# Binding along an exposed strand of a DUF5615 domain

A phenylalanine marks the middle of this site. It projects from a strand of the target, a DUF5615 domain-containing protein, with a hydrophobic helical face beside it and charged residues around the margins. The binder is a 71-residue miniprotein. Nothing described here has been made or tested, and all structures and binding effects are computed predictions.

Target sequence: MKRRGVEAFSARDIGKLGLTDEEQIKVATKKQAIIFTHDVDFLRIAIHKQHPGIIYVHQQKLTIGECIRRLKAIAETKSLEEMRNRIIFL

Starting binder: QLPRYRARISLRLRRKGSTGEPRRRDILLLLPRGMSRREARELAARFQRRLIAEFSEDYEVESSLDVERIQ

At the outset, the binder's second strand pairs with the target's Ile34 and Phe36, while its helix covers the target's Ile64, Ile68 and Leu71. Each mutant is built on and compared with the best design so far, called the template. Changes are always made in the binder.

## The second strand and its neighbours

Leucine in place of Arg23 is predicted to be harmless. The arginine only grazes the target's Glu76, so there seems little to lose, although leucine finds no steady partner. The template is unchanged.

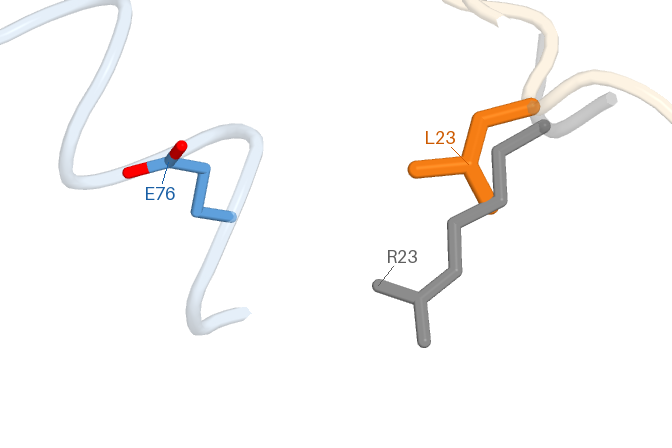
Leucine in place of Arg23 near the target's Glu76, with the old side chain gray, the new one orange and target residues blue. The close-ups each come from a single predicted structure, whose polar contacts are dashed; the text follows the consensus of the predictions, so the two can differ.

Threonine in place of Arg33 is predicted to boost binding, and this mutant becomes the template. The arginine, in a loop, forms a salt bridge with the target's Glu7, whereas threonine makes no lasting contact. The binder's Ile27 also leaves the target's Ile34. These losses do not explain the gain.

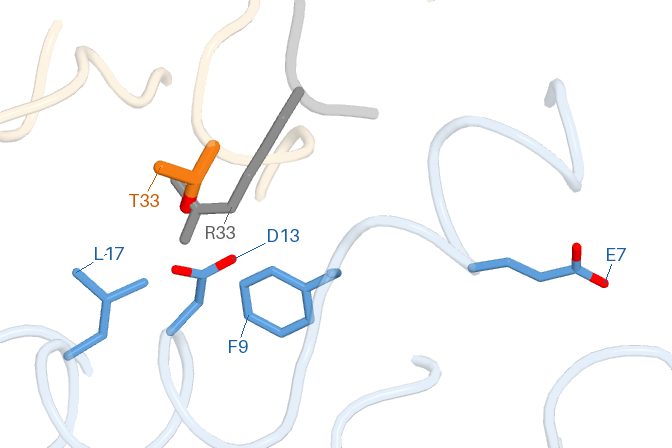
Threonine in place of Arg33, with the target's Glu7, Phe9, Asp13 and Leu17.

Tyrosine in place of Leu31 is predicted to be helpful and is carried forward. Neither side chain steadily touches the target, but the binder's Ile27 returns to the target's Ile34. The effect may be indirect, through the way the strand is seated.

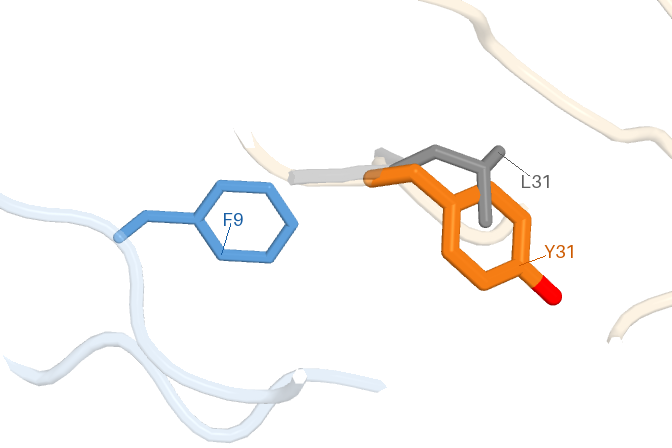
Tyrosine in place of Leu31, with the target's Phe9.

With aspartate in place of Arg8, on the first strand, predicted binding is about the same, and the change is not kept. An encounter between like charges at the target's Lys31 becomes a salt bridge. That looks attractive, but exposed ion pairs compete with water and often contribute little.

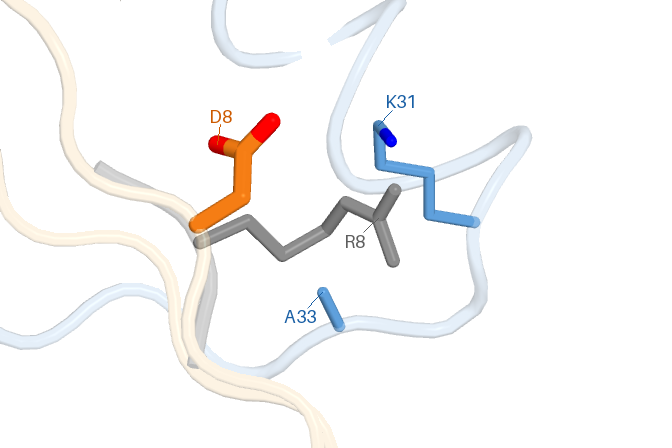
Aspartate in place of Arg8, with the target's Lys31 and Ala33.

The next mutant has leucine in place of Arg23, leucine in place of Asp26 and lysine in place of Leu30. It is predicted to boost binding and becomes the template. The pose shifts, and Leu23 settles against the target's Ala75. Position 26 loses contact with the target's Ala33 but extends its backbone pairing from Ile34 to Phe36. Position 30 leaves the target's Gln24 and Phe42, hydrogen-bonding through its backbone to His38 and forming salt bridges with Asp39 and Asp41, an acidic patch well suited to lysine. The binder's Arg6 also gains a salt bridge with the target's Asp21. No single change can be credited, though Leu23 alone was neutral in an earlier template.

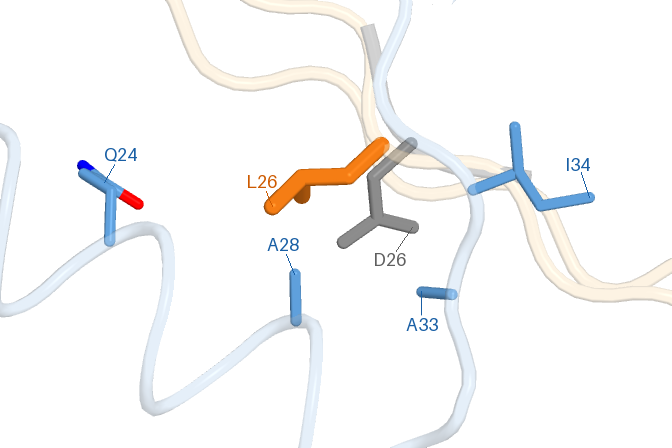
Leucine in place of Asp26, with the old binder laid onto the new pose and the target's Gln24, Ala28, Ala33 and Ile34.

## The helical face and the paired strand

Tyrosine in place of Glu54 is predicted to be harmful, so the template stands. The glutamate, in the binder's helix, rests on the target's Ile68 and hydrogen-bonds through its backbone to Lys72. Tyrosine spreads over the target's Ile68, Arg69 and Lys72 but loses that bond. The pose shifts, and the salt bridge between the binder's Arg15 and the target's Glu76 breaks. An acid may suit these basic surroundings better than a bulky ring.

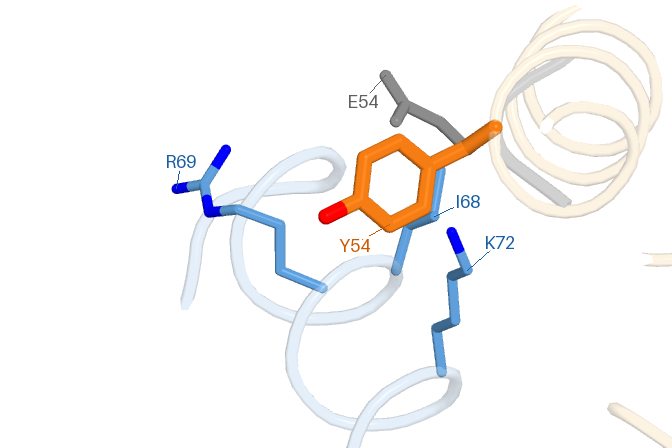
Tyrosine in place of Glu54, with the target's Ile68, Arg69 and Lys72.

Together, alanine in place of Leu28, glycine in place of Arg50 and leucine in place of Arg69 are predicted to diminish binding, and they are set aside. Ala28 keeps its backbone bonds and its contact with the target's Phe42 but no longer reaches Gln24. Gly50 gives up packing against the target's Ile64, and glycine tends to destabilize helices. Leu69 adds a backbone bond to the target's Lys16 while leaving Leu17. Lost side-chain bulk is a plausible cause, but this mutant cannot separate the changes.

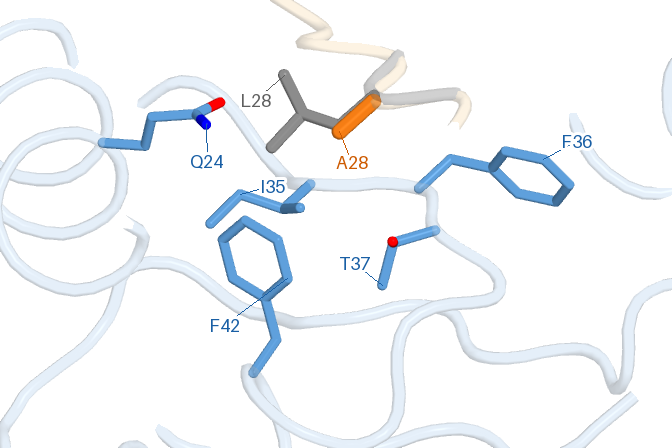
Alanine in place of Leu28, with the target's Gln24, Ile35, Phe36, Thr37 and Phe42.

A mutant with valine in place of Arg6, phenylalanine in place of Arg25 and tryptophan in place of Ile27 is predicted to be very harmful and is dropped. The rings reach further than their predecessors: Phe25 extends beyond the target's Ile34 to Ile55, Leu71 and Ala75, and Trp27 beyond Phe36 to Cys67 and Leu71. Val6, however, loses the arginine's bonds to the target's Asp21 and the backbone of Leu19, and the binder's Leu28 loses its hydrogen bond to the target's Thr37. The added hydrophobic contact apparently fails to compensate, and the rings may themselves crowd the strand.

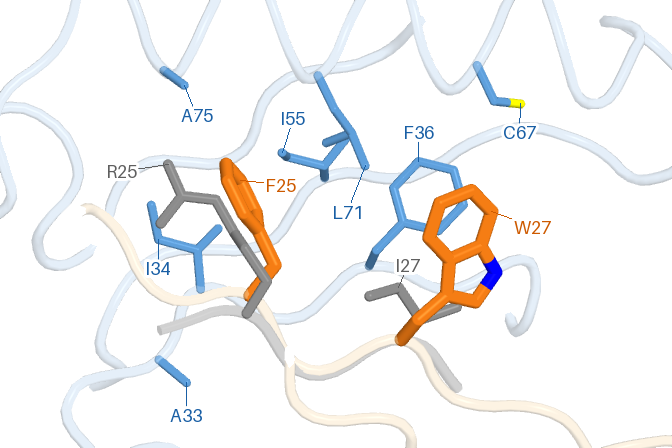
Phenylalanine in place of Arg25 and tryptophan in place of Ile27, with the target's Ala33, Ile34, Phe36, Ile55, Cys67, Leu71 and Ala75.

Methionine in place of Leu51 is predicted to be harmless. Both lie against the target's Ile68, which seems to accept either medium-sized nonpolar partner. The template retains leucine.

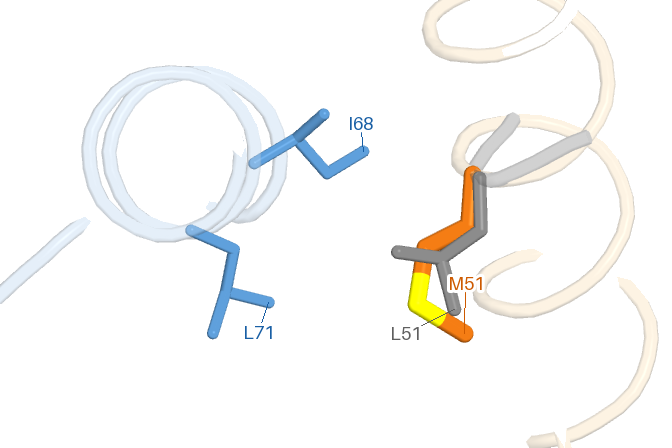
Methionine in place of Leu51, with the target's Ile68 and Leu71.

## The first strand and the aromatics of the helix

Tyrosine in place of Arg6 is predicted to diminish binding sharply and is not adopted. Arginine packs against the target's Gln24, hydrogen-bonds to the backbone of Leu19 and pairs with Asp21. Tyrosine keeps only Gln24, to which it adds a hydrogen bond, and the binder's Tyr59 loses the target's Glu76. This isolated change suggests that the site needs arginine's charge and reach, which could also account for much of the loss in the Val6 mutant.

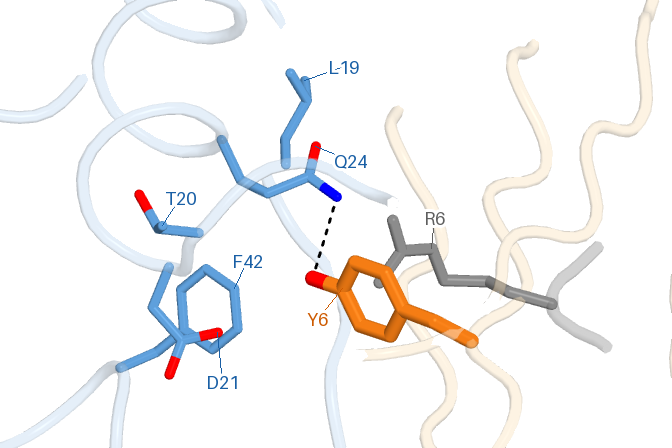
Tyrosine in place of Arg6, with the target's Leu19, Thr20, Asp21, Gln24 and Phe42.

Combining alanine in place of Arg8, leucine in place of Phe47 and valine in place of Phe55 is predicted to be severely harmful, leaving the template as it is. The mutant cannot be placed reliably on the target, so its contacts are unknown. In the template, Arg8 hardly reaches the target, whereas Phe47 covers the target's Phe36, Ile64 and Ile68, and Phe55 covers Leu71 and Lys72. Shrinking the rings is the likelier cause, though neither is changed alone.

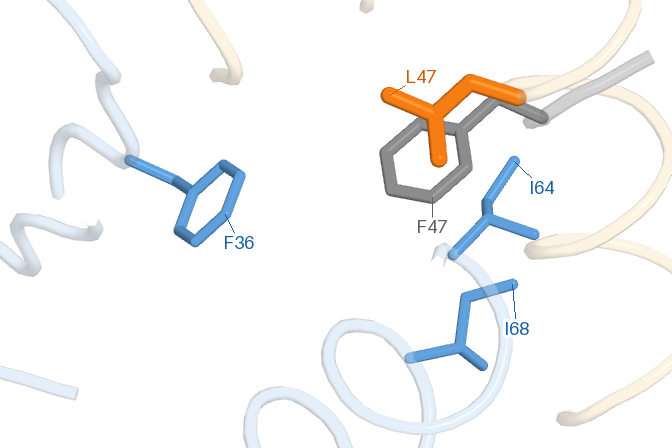
Leucine in place of Phe47, with the target's Phe36, Ile64 and Ile68.

## Along the borders of the sheet

Phenylalanine in place of Leu23 has a neutral predicted effect and is not retained. The ring meets the target's Ala75 just as leucine does, and its extra surface finds no further partner.

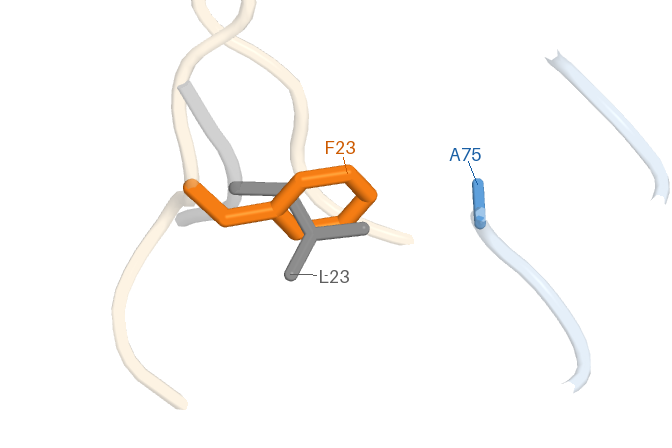
Phenylalanine in place of Leu23, with the target's Ala75.

Lysine in place of Arg15 is predicted to be harmless, and the template keeps arginine. The salt bridge with the target's Glu76 survives, suggesting that either long cation serves here.

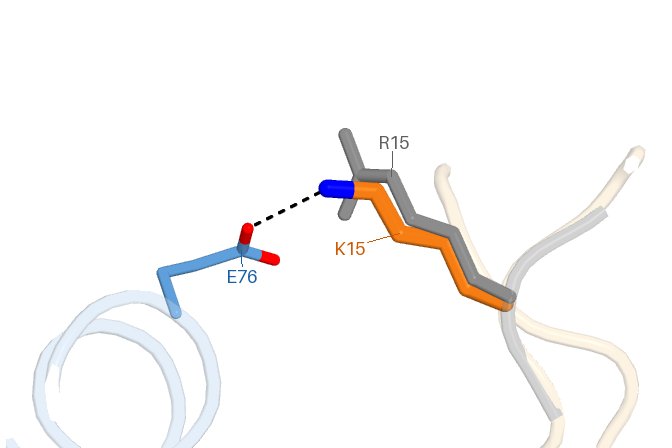
Lysine in place of Arg15, with the target's Glu76.

Predicted binding hardly moves with phenylalanine in place of Leu28, so leucine stays. The ring preserves the packing against the target's Gln24 and Phe42 and the backbone bonds to Phe36 and Thr37, and it also touches Ile35. There seems to be room for a larger residue, but no reward.

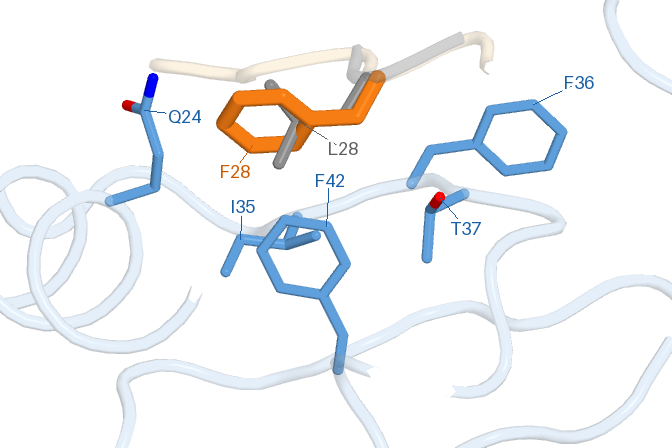
Phenylalanine in place of Leu28, with the target's Gln24, Ile35, Phe36, Thr37 and Phe42.

Methionine in place of Ile70, on the third strand, is predicted to be harmless and is not carried forward. Each side chain merely brushes the target's Leu17, as befits a peripheral position.

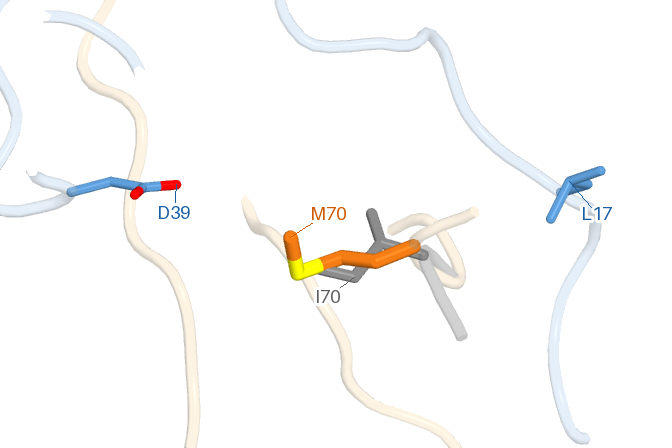
Methionine in place of Ile70, with the target's Leu17 and Asp39.

Serine in place of Arg6, lysine in place of Leu26 and lysine in place of Tyr59 are together predicted to diminish binding greatly, and the template stands. Ser6 is too short to reach the target's Leu19 or Asp21. Lys26 lies against the target's Ala33 and the like-charged Lys31 and loses its backbone pairing with Phe36. Lys59 trades tyrosine's hydrogen bond and packing at the target's Glu76 for a salt bridge, while the binder's Arg15 loses its own bridge there. The pose shifts. Removing Arg6 is again a likely contributor, although the other changes may share the cost.

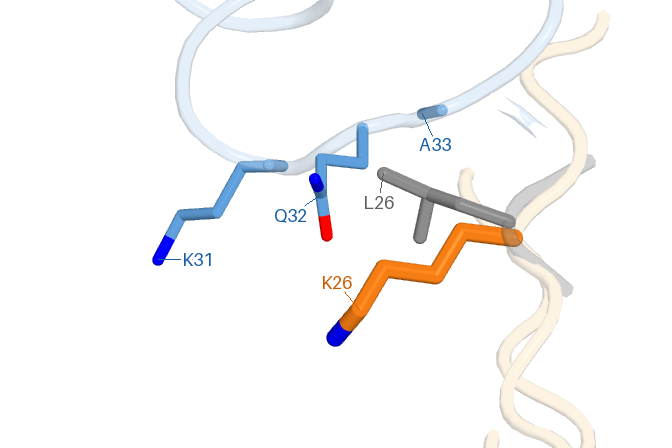
Lysine in place of Leu26, with the old binder laid onto the new pose and the target's Lys31, Gln32 and Ala33.

## The target's loop and central strand

On its own, leucine in place of Arg69 is predicted to be harmless, and it is not kept. It maintains contact with the target's Leu17 and backbone pairing with Gly18, and adds a backbone bond to Lys16. The earlier loss with Ala28, Gly50 and Leu69 therefore probably involves one or both of the first two.

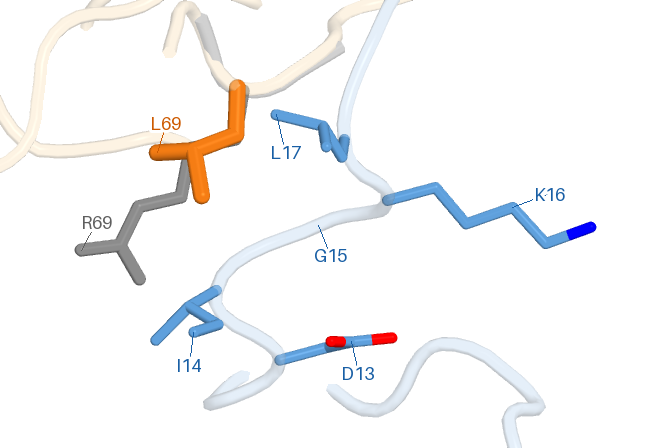
Leucine in place of Arg69, with the target's Asp13, Ile14, Gly15, Lys16 and Leu17.

Tyrosine in place of Arg69 leaves predicted binding essentially unchanged, and the template with it. The ring lies along the target's Ile14 to Leu17, with the same backbone bonds as leucine. Since such different side chains fare alike, this position probably acts mainly through its backbone.

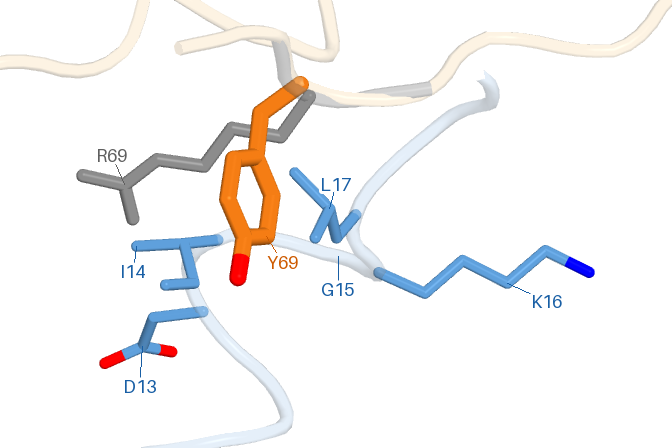
Tyrosine in place of Arg69, with the target's Asp13, Ile14, Gly15, Lys16 and Leu17.

Leucine in place of Ile27 is predicted to be harmless and does not displace the template. Both isomers rest against the target's Phe36, which appears indifferent to their branching.

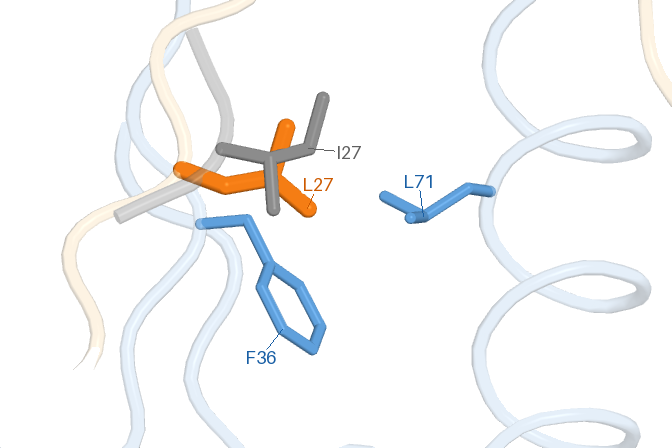
Leucine in place of Ile27, with the target's Phe36 and Leu71.

## The interface as a whole

The best design is the mutant that introduced Leu23, Leu26 and Lys30 into the template already carrying Tyr31 and Thr33. It is predicted to bind far better than the starting binder, and its modelled interface is confident.

Final binder: QLPRYRARISLRLRRKGSTGEPLRRLILLKYPTGMSRREARELAARFQRRLIAEFSEDYEVESSLDVERIQ

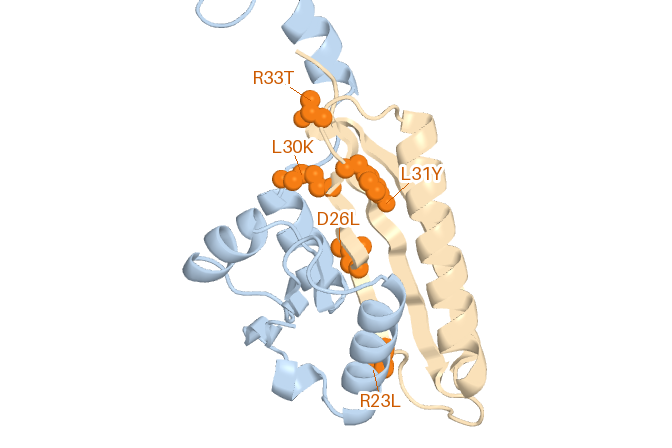
The final complex, with the target pale blue, the binder pale orange and side chains that differ from the start as orange spheres.

The predictions favor a binder whose second strand, from position 24 to 30, hydrogen-bonds through its backbone along the target's Ile34 to His38. Along that strand they favor an aliphatic residue at 27 against the target's Phe36, and leucine or phenylalanine at 28 against Phe42. Leucines at 23 and 26 and a lysine at 30, facing the target's Asp39 and Asp41, are supported as a group. On the helix, the favored arrangement keeps phenylalanines at 47 and 55 and leucine or methionine at 51 over the target's hydrophobic face, with glutamate at 54 beside its Lys72.

The clearest single preference is for arginine at binder position 6, reaching the target's Asp21 and the backbone of Leu19. The target's Glu76 is met by Tyr59 and by either arginine or lysine at 15, while positions 69 and 70 tolerate the alternatives tried. The predictions argue against replacing Arg6 with an uncharged residue or putting tyrosine at 54 and, less certainly, against shrinking the helix's aromatics or trimming positions 28 and 50 together. Extra bulk or an extra exposed salt bridge is not in itself predicted to improve binding.